Changes to an antibody Fv against FliT

The target was the flagellar protein FliT from Burkholderiaceae: MSHESLSRAYELTQAMNAAATEGDWLYAAELADKRSPLLMSLTADQTPDALATIRAILDIDAEIERIAQRGRDALMSDMHASMRRVEAVSFYQATGQL

The starting antibody Fv, with its heavy and light chains each numbered sequentially, was: VH: QVQLQESGPGLVKPSETLSLTCTVSGFSVSNNYLHWVRQAPGKGLEWLGVIMTDGSTTYNTPFTSRLTISVDTSKNQFSLKLSSVTAADTAVYYCARLKSSEPDHWGQGTLVTVSS VL: EIVLTQSPDFQSVTPKEKVTITCRASQSVVPLLHWYQQKPDQSPKLLIKHTSELESGIPSRFSGSGSGTDFTLTINSLEAEDAATYYCQQRLSFPYTFGQGTKLEIK

Predicted starting complex, target first:
Amino acid sequence: MSHESLSRAYELTQAMNAAATEGDWLYAAELADKRSPLLMSLTADQTPDALATIRAILDIDAEIERIAQRGRDALMSDMHASMRRVEAVSFYQATGQL
Amino acid sequence: QVQLQESGPGLVKPSETLSLTCTVSGFSVSNNYLHWVRQAPGKGLEWLGVIMTDGSTTYNTPFTSRLTISVDTSKNQFSLKLSSVTAADTAVYYCARLKSSEPDHWGQGTLVTVSS
Amino acid sequence: EIVLTQSPDFQSVTPKEKVTITCRASQSVVPLLHWYQQKPDQSPKLLIKHTSELESGIPSRFSGSGSGTDFTLTINSLEAEDAATYYCQQRLSFPYTFGQGTKLEIK
Repeated sequence: MSHESLSRAYELTQAMNAAATEGDWLYAAELADKRSPLLMSLTADQTPDALATIRAILDIDAEIERIAQRGRDALMSDMHASMRRVEAVSFYQATGQL
Repeated sequence: QVQLQESGPGLVKPSETLSLTCTVSGFSVSNNYLHWVRQAPGKGLEWLGVIMTDGSTTYNTPFTSRLTISVDTSKNQFSLKLSSVTAADTAVYYCARLKSSEPDHWGQGTLVTVSS
Repeated sequence: EIVLTQSPDFQSVTPKEKVTITCRASQSVVPLLHWYQQKPDQSPKLLIKHTSELESGIPSRFSGSGSGTDFTLTINSLEAEDAATYYCQQRLSFPYTFGQGTKLEIK
């Protein structure tokens, strides 16, 4: 369970980075929502391999934050997507400042 | 309504530069990632590159020395230049906006023939 | 770069049969594997995105699935209008890549 959950969280993290590189912040936010319960299911007791995977996830999240900072000024919210975009940007700003 | 339309010469001589323009309506070229894809006759699809909202570009490896993608925001257009063409560059060229949260938008494609 | 290998290259099929096309990636691209349909002299048409999400306006006889590096496009009951070439595409990383294509013809 936790190994499979972490492996899927890693795959979703790679997809989040691809969405961010594509400038698709709504899809990136959707992927983050799918990833969240998988990360929340992890226990404190992790193997060395799991810790390496967690570190890789954090490194990718930091890269996503760099991309978000560059793209923040280029996008104006439209009325239909503004709440999801605000949530996605706020999520990545918060994680990048931890 | 979103539309993309390729335009440019249909015939280019070997060693010269292939130059195409994609005219866009329904969205701004300055706020979207913009792609070029080509298809040689009877062959598969080949991704050429993208121009991003900050003006940076990424090109497929075989084209890094010959390909230039650029944008003209005043005309809402983006363009492709491929230098030193050979017969192998004969293809239908498509411009596209590829964004996972939205439907794909492709131009109709334009055939460019490289021939002496 | 991520290589996508489709199978088969060509298939001649009878209407109403189930058709399966596979795409194998050189590394995991889950869920960022997409399927296109292309008819002669037309632009590619997106059928399925993100492995299994059917695009708006695409008939429900089309479905997609995938696990690890192996992905499948299924046409559950083939219709004559489905005669086309089908491509898989990954969007995990640049350069974006396509499979070599699978041509379906009607018997």

Every structure and every effect on binding described here came from computation rather than measurement.

Trial 1 made light E53L + light L92I. Light Glu53 lay near the like-charged target Glu30, and light Leu92 rested against target Gln14. With both changes, the complex was predicted to be less stable, so the starting design remained the parent, the design on which further changes were made. No reliable pose emerged, leaving it unclear which change was responsible.

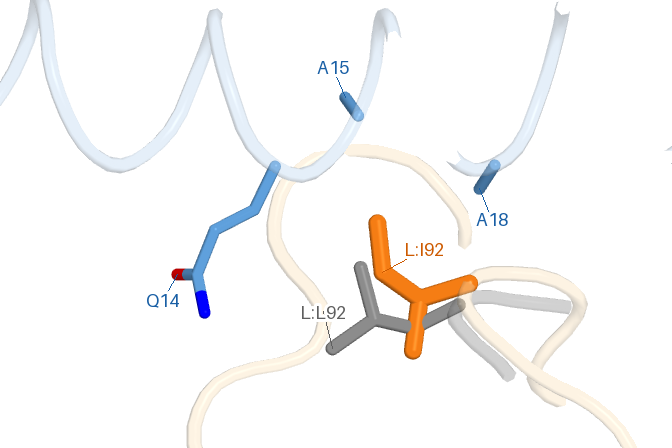
Light L92I, overlaid on the parent's pose, with the old side chain gray, the new one orange, and target Gln14, Ala15 and Ala18 blue. Each close-up shows one of several predicted models, with close polar atoms joined by dashes; the text follows the consensus of the predictions, so the two can differ.

Trial 2 made light S28H + light F94T. Light Ser28 hydrogen-bonded to target Glu11, and light Phe94 leaned on target Thr21. The predicted effect was roughly neutral, and the parent stayed. The histidine only grazed target Glu11, and the threonine made no lasting contact. Elsewhere, heavy Asp54 gained a salt bridge to target Arg70 and the like-charge pairing at light Glu53 disappeared, perhaps offsetting those losses.

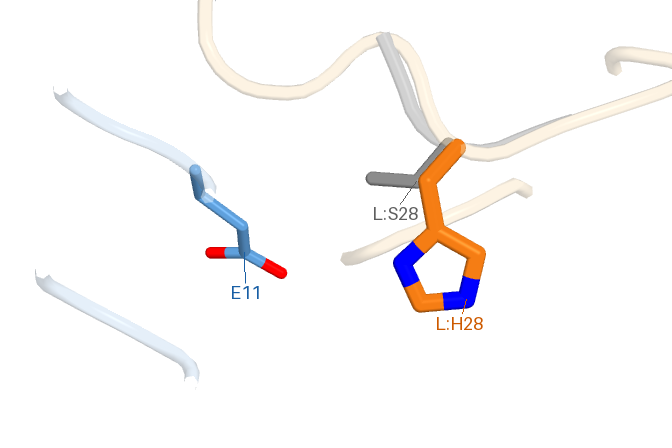
Light S28H beside target Glu11.

Trial 3 made heavy S100R in CDR-H3. The serine hydrogen-bonded to target Glu22, bonded through its backbone to target Glu22 and Asp24, and touched target Tyr27. The modelled antibody ended up binding worse, and the change was dropped. Its placement was uncertain, but arginine may have been too long for this site despite the nearby acids.

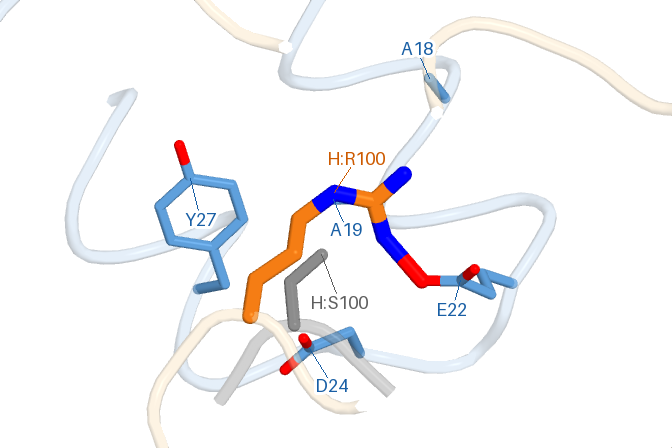
Heavy S100R with target Glu22, Asp24 and Tyr27.

Trial 4 made light P31F in CDR-L1, where proline sat against target Ala15. The change boosted predicted affinity and was carried forward. Phenylalanine kept that contact, light Val30 gained one with target Gln14, and heavy Asp54 paired with target Arg70. Light Leu32 left target Tyr27, and light Glu53 no longer lay close to target Glu30. The ring probably covered more of the helix surface around the small alanine.

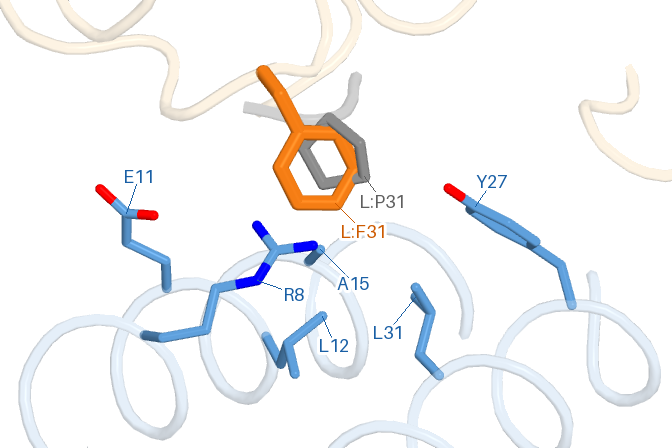
Light P31F with target Leu12, Ala15, Tyr27 and Leu31.

Trial 5 made heavy S100Y + light H50W. In the new parent, the serine hydrogen-bonded to target Glu22 and Asp24, and the histidine lay against target Tyr27. Given these changes, the complex was expected to be far less stable, and neither was kept. No dependable pose was found; two larger rings may have crowded this patch.

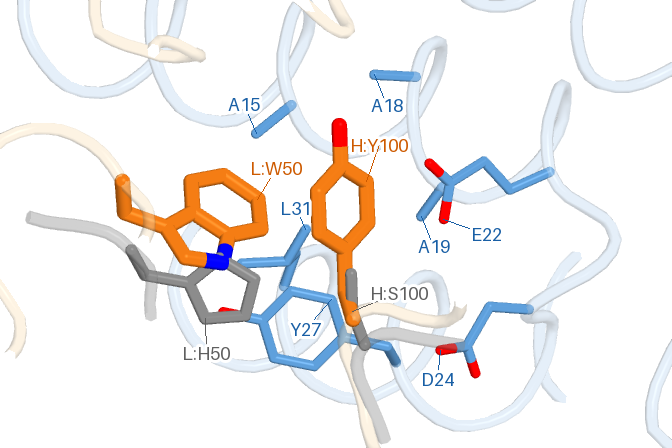
Heavy S100Y + light H50W with target Glu22, Asp24 and Tyr27.

Trial 6 made heavy S56W + heavy S101D. Heavy Ser56 only brushed target Arg70, whereas heavy Ser101 held target Asp24 through backbone and side-chain hydrogen bonds and touched target Leu26. The pair was computed to be highly unfavorable and was discarded. The new contacts were unresolved. Repulsion between the new aspartate and target Asp24 was plausible, though the tryptophan could also have contributed.

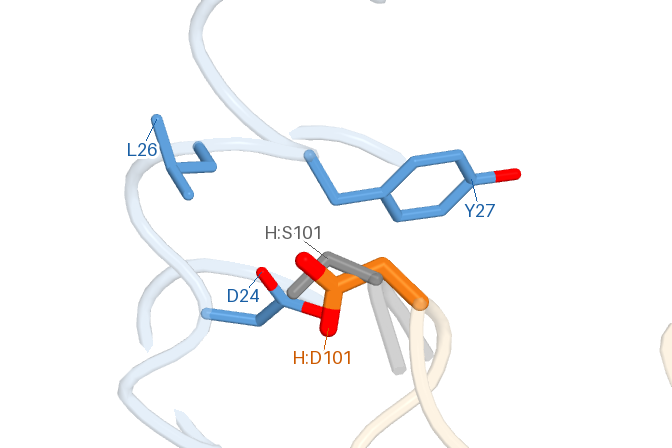
Heavy S101D with target Asp24, Leu26 and Tyr27.

Trial 7 made heavy S101M, replacing the same partner of target Asp24. The antibody was predicted to bind worse, so serine stayed. Methionine lay against target Tyr27 and Glu30 but made no hydrogen bonds to target Asp24, which also lost its contact with heavy Lys99. Those losses apparently outweighed a new salt bridge between light Arg91 and target Glu22.

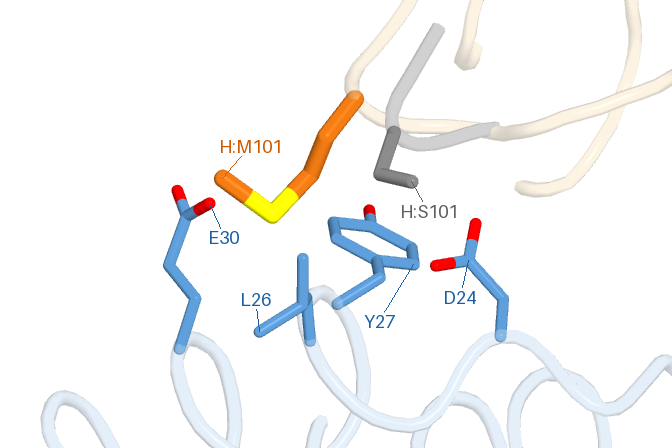
Heavy S101M with target Asp24, Leu26, Tyr27 and Glu30.

Trial 8 made heavy K99H + light R91Y. The lysine rested on target Asp24, and the arginine skimmed target Ala18 and Glu22. Together the changes severely compromised predicted affinity and were set aside. No trustworthy pose resulted, but removing two positive charges beside two target acids may have spoiled the electrostatic match.

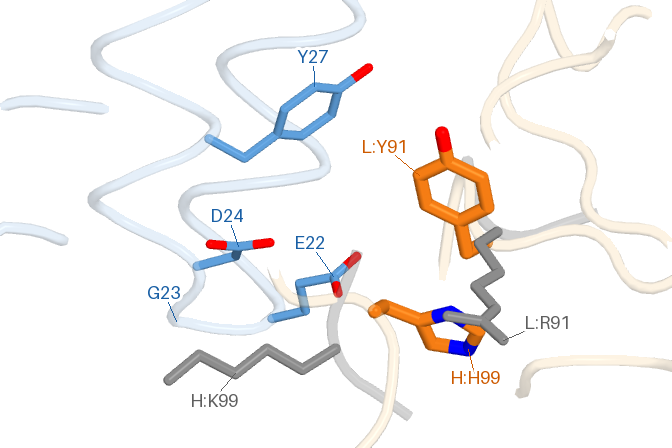
Heavy K99H + light R91Y with target Glu22, Gly23, Asp24 and Tyr27.

Trial 9 made heavy S101H + light V30K. The serine bonded to target Asp24 and touched target Leu26, while the valine sat against target Glu11 and Gln14. With this pair, the modelled complex was much less stable, and the parent was retained. The variant could not be placed with confidence. Losing the serine's hydrogen bonds would fit the earlier trials at that position, although the lysine's share was unknown.

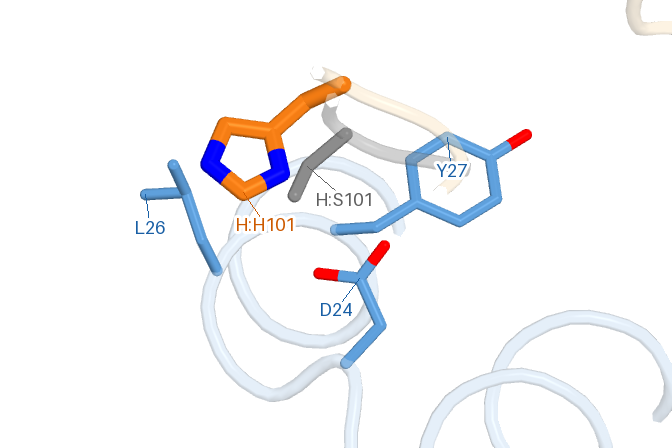
Heavy S101H, overlaid on the parent's pose, with target Asp24, Leu26 and Tyr27.

Trial 10 made heavy N31S + heavy Y33H in CDR-H1. The asparagine had no persistent target contact; the tyrosine hydrogen-bonded to the backbone of target Thr21 and covered target Thr21, Glu22 and Gly23. The prediction was favorable, and both changes entered the parent. Serine likewise made no regular contact. Histidine kept the hydrogen bond and the packing against target Glu22 and Gly23, while light Arg91 gained a salt bridge to that glutamate. The smaller ring may have made room for the bridge, but neither change was tested alone.

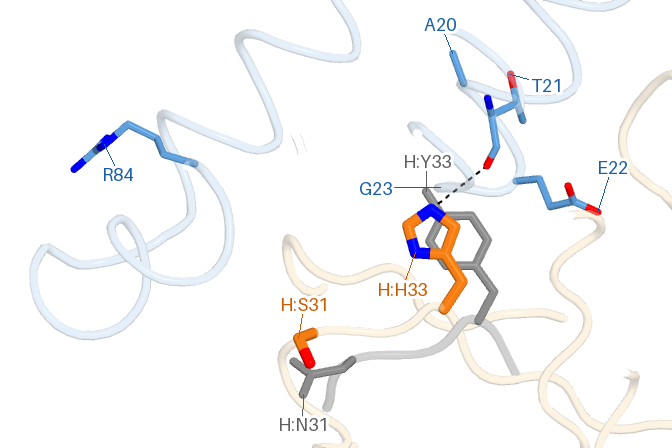
Heavy N31S + heavy Y33H with target Thr21, Glu22 and Gly23.

Trial 11 made heavy L98N, at a leucine in only marginal contact with target Glu22. Computed binding came out weaker, and leucine was kept. Asparagine was just as peripheral, but heavy Ser100 lost its backbone hydrogen bond to target Glu22, suggesting that leucine helped support the shape of CDR-H3.

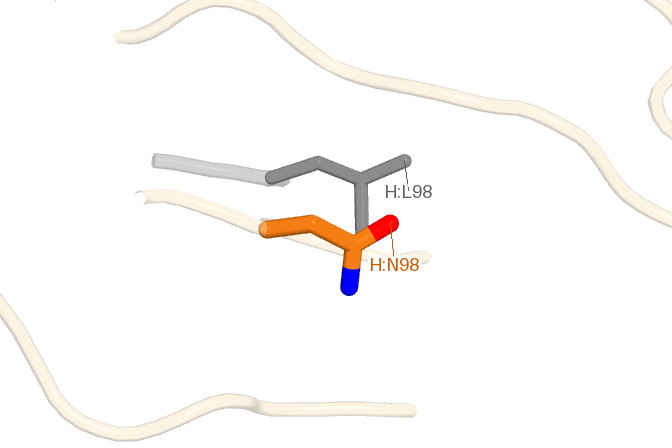
Heavy L98N, with no target residue near enough to draw.

Trial 12 made light F31L, replacing the ring that lay on target Ala15. The change sharply reduced predicted affinity and was rejected. Leucine lost the alanine contact and only grazed target Tyr27. Since proline had also fared worse than phenylalanine, this site seemed to favor a broad aromatic face over hydrophobicity alone.

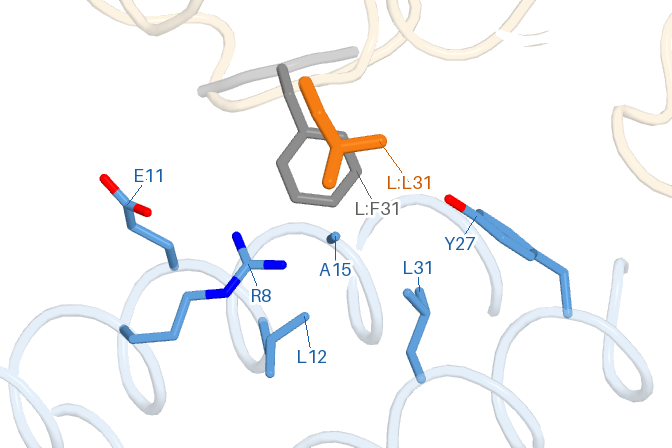
Light F31L with target Leu12, Ala15, Tyr27 and Leu31.

Trial 13 made heavy S100K, at the serine hydrogen-bonded to target Glu22 and Asp24. With lysine there, the complex was predicted to be far less stable, so serine remained. Lysine kept the backbone bond to target Asp24, touched target Glu22 and Tyr27, and formed a salt bridge with the glutamate, which also gained a hydrogen bond from light Tyr96. However, that glutamate lost both its bond to the backbone at heavy position 100 and its bridge to light Arg91. The lysine probably displaced a better arrangement, consistent with the other large replacements here.

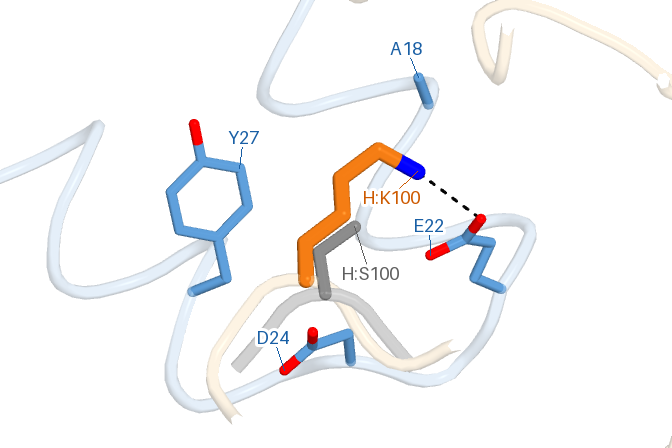
Heavy S100K with target Ala18, Glu22, Asp24 and Tyr27.

Trial 14 made heavy H33R. The histidine bonded to the backbone of target Thr21 and lay over target Glu22 and Gly23. The computed effect was strongly unfavorable, and histidine stayed. Arginine bonded instead to the backbone of target Glu22 and lost target Gly23, while heavy Ser100 touched target Tyr27 and light Tyr96 bonded to target Glu22. A hydrogen-bonding ring, whether tyrosine or histidine, seemed to fit this helix end better than a flexible chain.

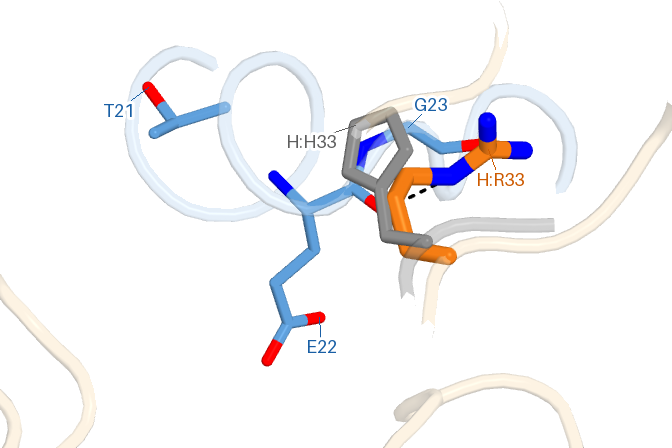
Heavy H33R with target Thr21, Glu22 and Gly23.

Trial 15 made heavy N32H, at a CDR-H1 position without sustained target contact. The antibody was predicted to bind better, and the change was kept. Histidine made no sustained contact either, so the contacts did not explain the gain.

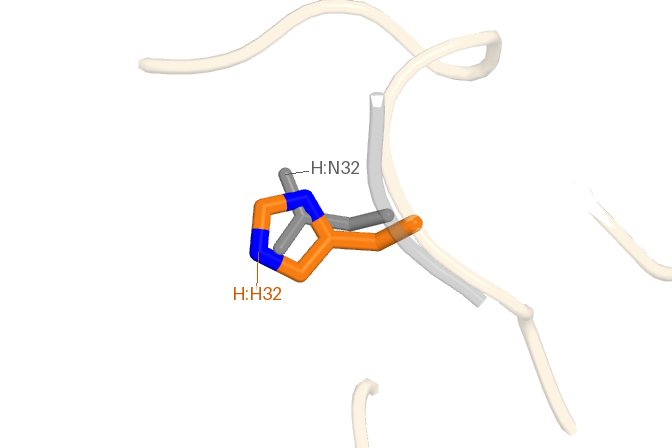
Heavy N32H, with no target residue within drawing range.

The best design combined light P31F + heavy N31S + heavy N32H + heavy Y33H and was predicted to bind far better than the start: VH: QVQLQESGPGLVKPSETLSLTCTVSGFSVSSHHLHWVRQAPGKGLEWLGVIMTDGSTTYNTPFTSRLTISVDTSKNQFSLKLSSVTAADTAVYYCARLKSSEPDHWGQGTLVTVSS VL: EIVLTQSPDFQSVTPKEKVTITCRASQSVVFLLHWYQQKPDQSPKLLIKHTSELESGIPSRFSGSGSGTDFTLTINSLEAEDAATYYCQQRLSFPYTFGQGTKLEIK

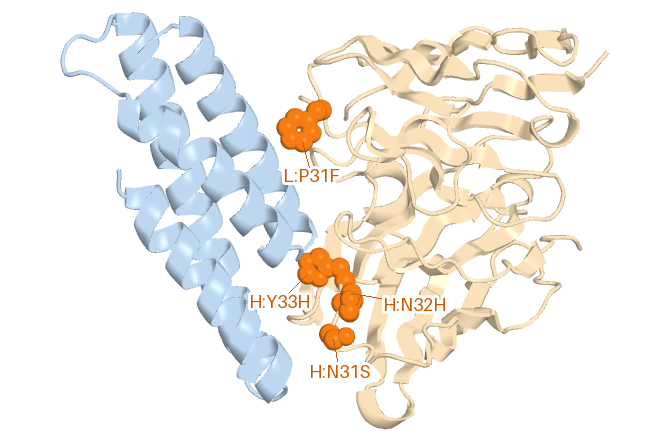
The whole final complex, with the target pale blue, the antibody pale orange, and side chains changed from the start as orange spheres.

Overall, the predictions favored a close polar fit around target Thr21 to Asp24. That meant a hydrogen-bonding ring such as heavy His33, small hydroxyl side chains at heavy Ser100 and Ser101 for target Glu22 and Asp24, and positive partners at light Arg91 and heavy Lys99, with heavy Leu98 as likely support. On the adjoining helix, they favored aromatic light Phe31 over target Ala15, flanked by nonpolar light Val30 and Leu32. Light His50 on target Tyr27, light Phe94 on target Thr21 and heavy Asp54 opposite target Arg70 completed the modelled interface, while heavy His32 was preferred for no visible reason. The predictions argued against larger or charged replacements for the two CDR-H3 serines, against giving up the rings at heavy 33 and light 31, and against adding positive charge merely because a target acid lay nearby.